Side-chain substitutions in a minibinder against a PaaI family thioesterase

The target was a PaaI family thioesterase from Alphaproteobacteria.

Target sequence: MTPPDAGNAAAAADVPPHFELLRDASGFGGLVGPLYIRKPRDGRTFAWGFRVADKHLNIGGIVHGGMLVTFADQCLGALAFFAAGKQPSSTVDLAASFVAPGRPGDWIECTGAVSRVTRELVFVTGRVTADDRTLVELKGIWKRLDRWLGEKPSKSPR

Starting binder sequence: NRMLSMEDFKQGLKKNELTLEDAIEYIEKTPTQSDINAIMWMMFSFEELDEIQALEKEYGLSLKEAQILYLKQNPDFVERLKQ

Modelled complex:
């Protein structure tokens, strides 16, 4: 076993049951990660999770509000993806109300609900929690896409 | 040179314009781990993903290899995708 850095050690040791590591460690998700997903099956609800590490803290020693919004944007974006029949989407609006601070060592979860799916949009509500404490309440809107925005249109099938 | 988008590919399978063999080839030609991860979420149910994960563990396969093996072992996959 290689010596862990702070992020890797936290991910391996303290993940609650039924949470799985999101494997893509590239890009922004990798920078703020590790992040975890709980699949909605066997009576369990969809959720994302992460363990607070030093890199997530602001100068005051609590979880940076930007980290909580980043986490919720990714979780609720994934919820929108699945609700739209596994269709790509991009964030149009995400409003956050910060209710309580996240603290070092917290296991933080994001859950949400789909309010409506239209031809072009997915409307969601969300909540970020640590145990029984609500940290952030959210609502947002995702725009459904024919393909990922970074992906060029396909040529005709061959 | 350019591959179909994942959404166009999925729709081609659902409309019987593409076959199971086309799905295997699409996954084989997918160049990045990020895209293989995206295919995982786009194409397979949560139950199927658990089965793919089990293949990874049992045979020591990459995610790409496990997806391909799953398709070879599950020739009815395209019919199930149409639901």

All structures and changes in binding described here were computed by a model, and none was measured.

1. The first candidate carried F46V. In the starting design, which served as the baseline, F46 on binder helix 4 lay against target K39, P40, R41 and F82. The variant was predicted to bind the target worse than the baseline and was set aside. It could not be placed reliably on the target. Valine is hydrophobic but short, and probably could not cover the surface that the phenyl ring had spanned.

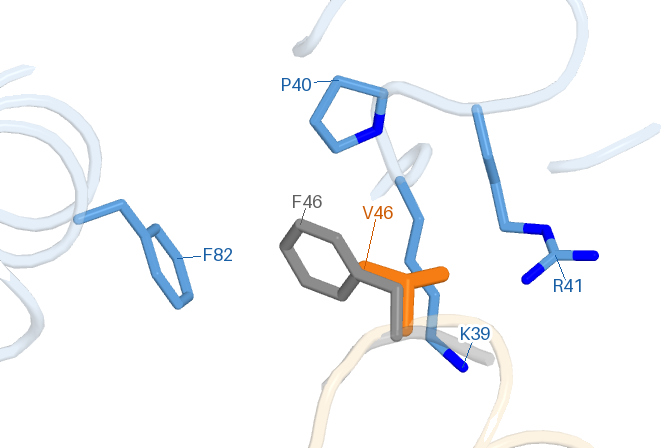
F46V laid onto the earlier design's pose, with the old side chain gray, the new one orange, and target K39, P40, R41 and F82 blue. Dashes in these pictures mark polar contacts in a single prediction; only those that persist from model to model count as bonds in the text.

2. Q33E+W41P altered binder helix 3. Q33 had no consistent partner, whereas W41 rested against target L22, I37, F81 and F82. The modelled interface was far less stable, and the baseline stood. No dependable binding orientation emerged. Proline removes the large indole ring and tends to disrupt helices, making W41P the likelier cause, although the substitutions were not separated.

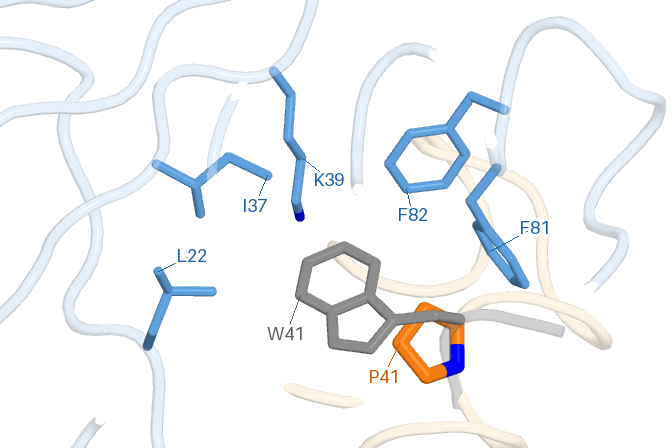
W41P laid onto the earlier design's pose, with target L22, I37, K39, F81 and F82.

3. E7Y replaced a glutamate on binder helix 1 that only grazed target K86 and D146. With this substitution, the complex was predicted to stay about as strong as before, and the baseline was retained. The tyrosine lay against target Q87, P88 and D146, while binder M6 reached target W148 and E151, and binder A38 also met W148. Extra contacts evidently did not guarantee a better design.

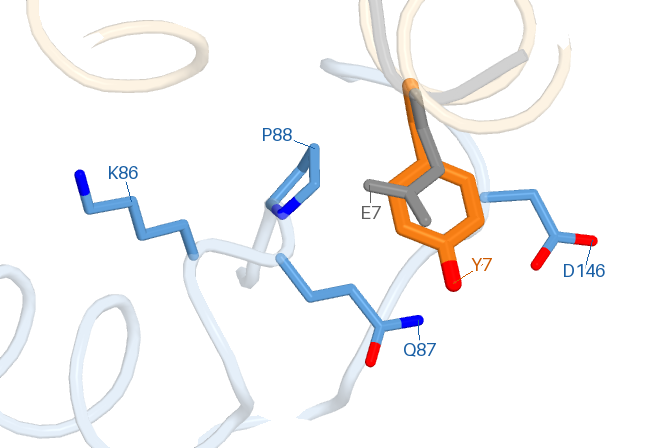
E7Y beside target K86, Q87, P88 and D146.

4. S34E+F46D introduced two acidic side chains. S34 on binder helix 3 had hydrogen-bonded to target D24, and binder F46 had covered target K39, P40, R41 and F82. This candidate was a far worse predicted binder than the baseline and was dropped. Its position on the target was unresolved. Glutamate may have repelled D24, and aspartate could hardly replace a ring's nonpolar surface; either or both could account for the loss.

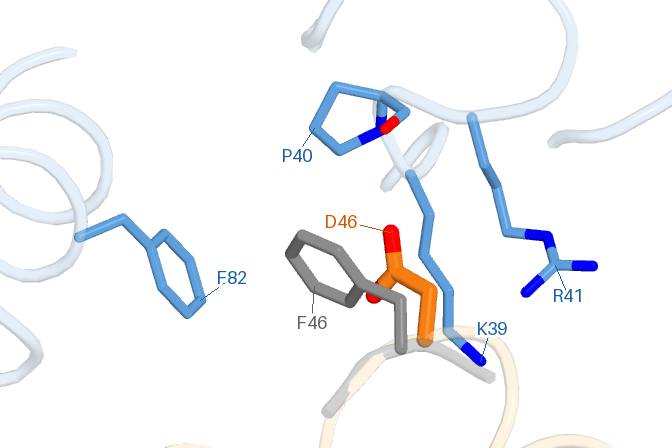
F46D laid onto the earlier design's pose, with target K39, P40, R41 and F82.

5. N1R changed the binder's first residue, which sat in a loop without lasting target contact. The computed interface was plausibly as stable as before, so the baseline did not change. Arginine found no regular partner either, and the backbone hydrogen bond from binder S5 to target S154 disappeared. The terminal side chain seemed to matter little.

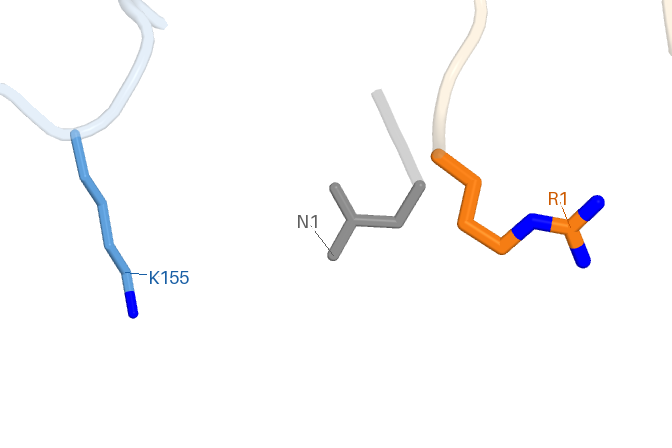
N1R shown with target K155.

6. M42Q+F46W replaced M42 on binder helix 3, which touched target P88, and the phenylalanine facing target K39, P40, R41 and F82. Owing to the pair, the modelled complex weakened, and neither substitution was kept. No trustworthy arrangement of the two chains was found. Tryptophan may have been too bulky for the site, or polar glutamine a poor partner for the target's proline.

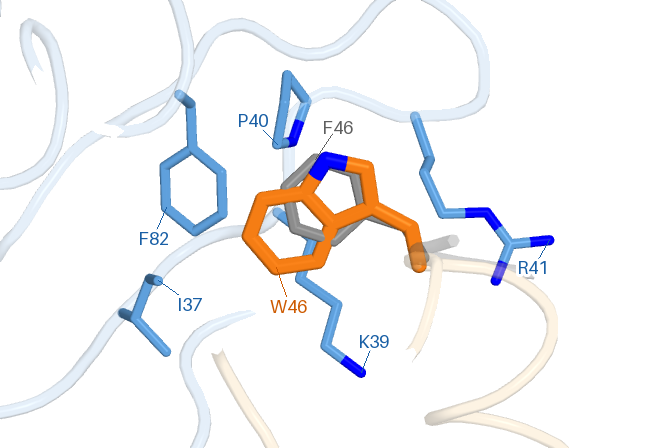
F46W among target I37, K39, P40, R41 and F82.

7. E7Y+K10R changed two residues on binder helix 1. E7 had lightly touched target K86 and D146, and K10 had brushed target G85 and K86. The variant was predicted to be a better binder and became the baseline. Y7 settled against target Q87 and P88, while R10 lay along target K86 and hydrogen-bonded to the backbone of G85. Binder S5 lost its bond to target S154. Since E7Y alone had made little difference, K10R appeared to supply the gain, by itself or in concert with the tyrosine.

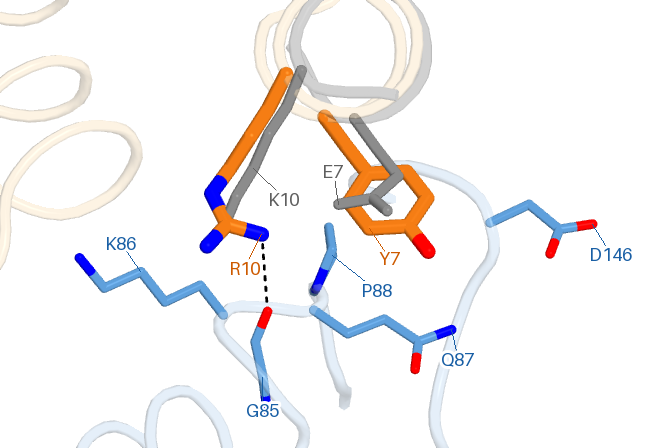
E7Y+K10R with target G85, K86, Q87, P88 and D146.

8. R10I removed the binder arginine that contacted target G85 and K86. The predicted interface was about as stable as before, and the baseline kept R10. Isoleucine made no persistent contact. Binder W41 traded target K39 and K86 for F81, binder M42 met target P88, and binder S34 lost its bond to target D24. The arginine's hydrogen bond was thus apparently dispensable, or offset by these rearrangements, and could not by itself explain the previous result.

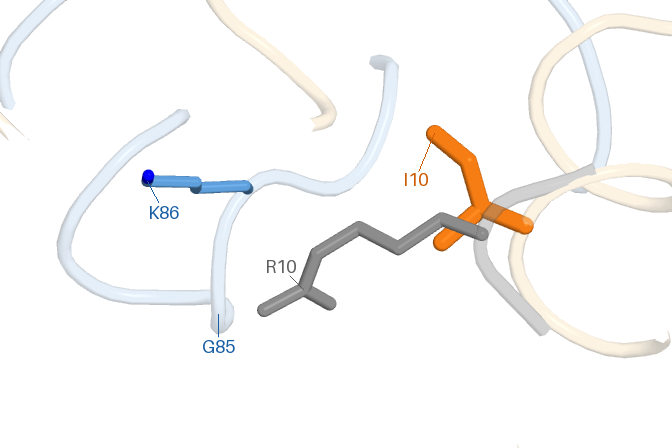
R10I near target G85 and K86.

9. S45E+D50W altered a binder loop serine that skimmed target K86, and a helix 4 aspartate that formed salt bridges with target K39 and R41 while lying near the like-charged E20. With both substitutions, the complex weakened in the prediction, and the baseline stayed. The binding geometry was uncertain. Loss of the salt bridges was a plausible cause, though S45E may have contributed.

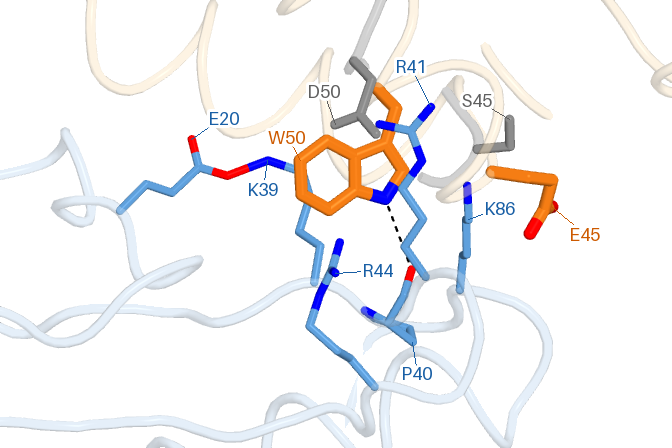
S45E+D50W with target E20, K39, P40, R41, R44 and K86.

10. In M3H+W41L, the methionine on binder helix 1 had lacked a regular partner. Binder W41, in this baseline, contacted target L22, I37 and K39 and made a backbone hydrogen bond to K86. The candidate was expected to bind worse than the baseline and was not kept. The binder shifted: H3 met target P153, and L41 preserved the backbone bond but leaned on target F81 instead. Binder M6 and M42 gained contacts, while S34 lost its bond to target D24. Leucine probably lacked the indole's reach, although its effect was not isolated.

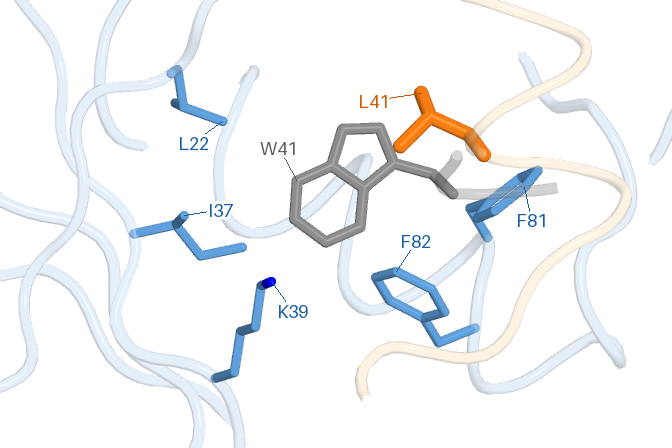
W41L with target L22, I37, K39, F81 and F82.

11. D50Q put a neutral amide in place of the binder aspartate paired with target K39 and R41. The resulting interface was computed to be far less stable, and D50 stayed. The model settled on no clear placement. Glutamine can hydrogen-bond but cannot form salt bridges, so, in keeping with candidate 9, attraction to the two basic residues seemed to outweigh any repulsion from target E20.

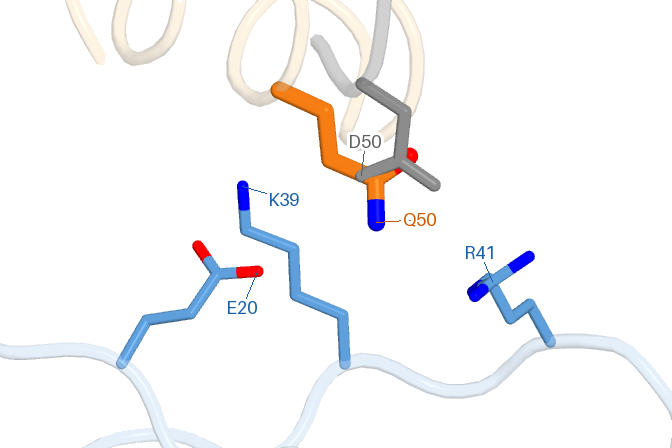
D50Q beside target E20, K39 and R41.

12. W41D changed only the binder tryptophan that lay against target L22, I37 and K39. Owing to this substitution, the predicted complex weakened greatly, and the candidate was discarded. No reliable docked structure was obtained. A small charged group is costly to bury against nonpolar side chains. Together with the proline and leucine variants, this suggested that position 41 needed a broad hydrophobic surface.

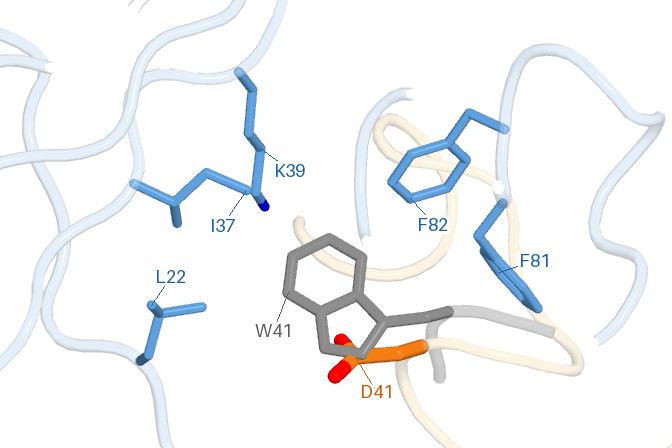
W41D with target L22, I37, K39, F81 and F82.

13. L49F enlarged a residue on binder helix 4 that made only glancing contact with target K39. The variant was a worse predicted binder than the baseline, which kept its leucine. Phenylalanine engaged K39 no more closely. Elsewhere, binder S34, W41 and L63 lost target D24, K39 and R23, respectively, while binder S5, W41 and M42 gained target R147, F81 and P88. The ring may have disturbed nearby packing, but these mixed changes offered no clear explanation.

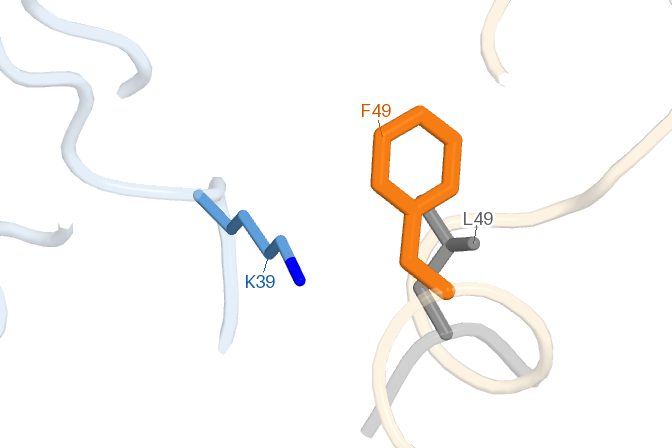
L49F next to target K39.

14. D8W replaced an aspartate on binder helix 1 that just reached target D146. The modelled interface became far more stable, and this candidate became the baseline. The binder repositioned, with W8 against target R147, M3 against target F81 and P88, and L4 also against P88. Binder R10 let go of target G85 and K86. Aromatic rings pair well with arginine, and the gain plausibly combined that contact, the removal of an acid near D146, and the new nonpolar contacts of helix 1.

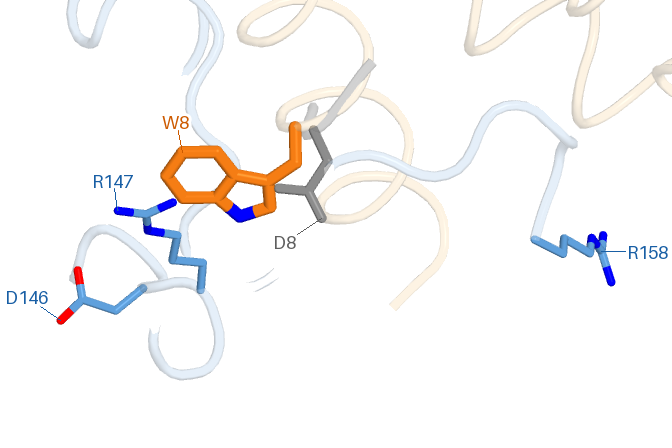
D8W with target D146, R147 and R158.

15. K29Y+E47M changed K29 on binder helix 2, which rested on target P157, and E47 on helix 4, which lay alongside target R41. With the pair, the computed complex weakened sharply, and the baseline was unchanged. The binder's placement was too uncertain to assign contacts. Methionine removed a negative charge beside the target's arginine, and tyrosine may have crowded its proline, but their shares in the loss were unknown.

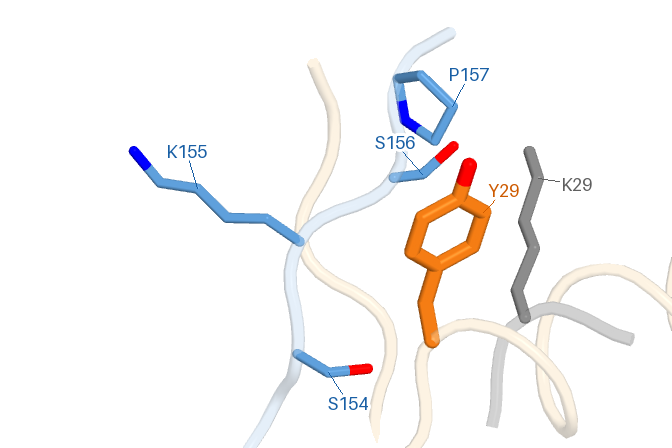
K29Y beside target S154, K155, S156 and P157.

16. W8Y+M43F exchanged the binder tryptophan on target R147 and a helix 3 methionine in marginal contact with target K86. The variant was predicted to bind better than the baseline and replaced it. Y8 stayed against R147 and added hydrogen bonds to that residue's backbone and to target D146. F43 still only brushed K86, while binder M40 gained contact with target R23. Tyrosine's combination of ring and hydroxyl offered a likely explanation, but a contribution from M43F could not be excluded.

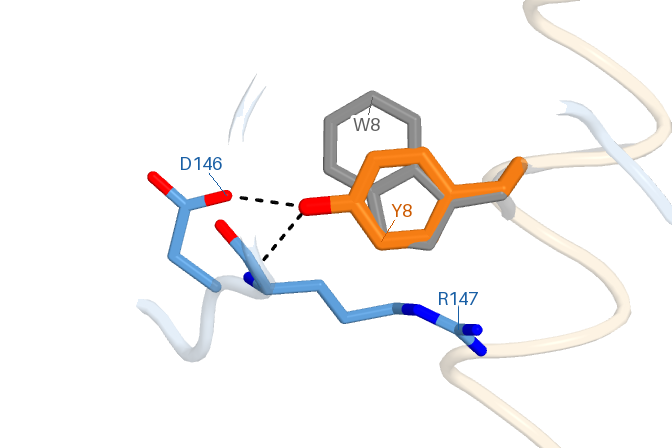
W8Y with target D146 and R147.

17. F46E placed an acid where the binder's phenyl ring met target K39, P40, R41 and F82. The predicted interface was far less stable, and F46 was retained. Glutamate still touched K39 and R41, even forming a salt bridge with the latter, but lost P40 and F82. Binder W41 also lost target I37, and new contacts from helix 1 did not compensate. Despite its basic residues, this site appeared to need nonpolar coverage more than another charge pair.

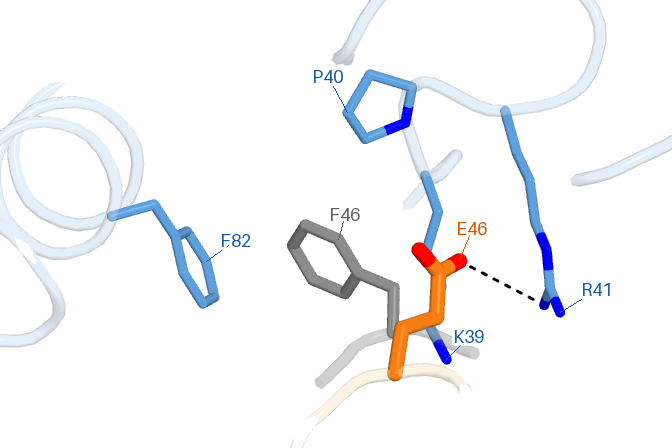
F46E among target K39, P40, R41 and F82.

The best design overall was candidate 16, which differed from the start by E7Y+D8Y+K10R+M43F. It was predicted to bind far better than the starting design, with a well-defined modelled interface.

Final binder sequence: NRMLSMYYFRQGLKKNELTLEDAIEYIEKTPTQSDINAIMWMFFSFEELDEIQALEKEYGLSLKEAQILYLKQNPDFVERLKQ

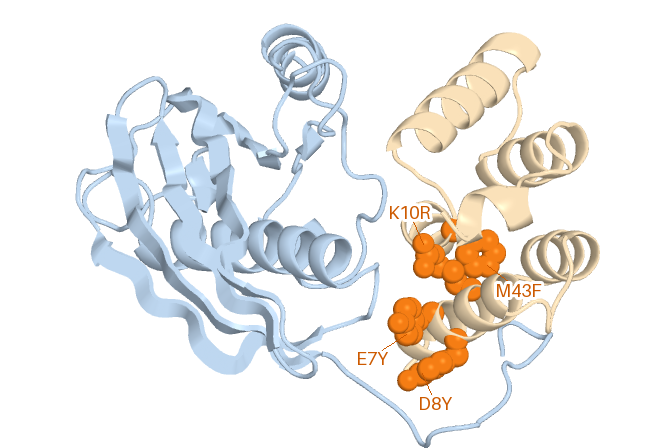
The whole final complex, with the target pale blue, the binder pale orange and the side chains that differ from the start as orange spheres.

For this target, the predictions favored an aromatic core: tryptophan at binder position 41 against target L22 and I37, and phenylalanine at 46 across target K39, P40, R41 and F82. Beside it, they favored an acid at binder position 50 to pair with K39 and R41. Binder position 8 did best with an aromatic ring against target R147, especially hydrogen-bonding tyrosine, which was tested only alongside F43. Binder Y7 and R10 helped as a pair, though position 10 also tolerated isoleucine. Further salt bridges joined binder R2, D22, E47 and E56 to target D24, K155, R41 and R23, respectively, but were not tested individually.

The predictions argued against smaller or acidic side chains at binder positions 41 and 46, loss of the charge at 50, and phenylalanine at 49. M42Q+F46W and K29Y+E47M were disfavored as pairs. The favored course was to preserve W41, F46 and D50 while fitting binder helix 1 to the target loops around P88 and R147.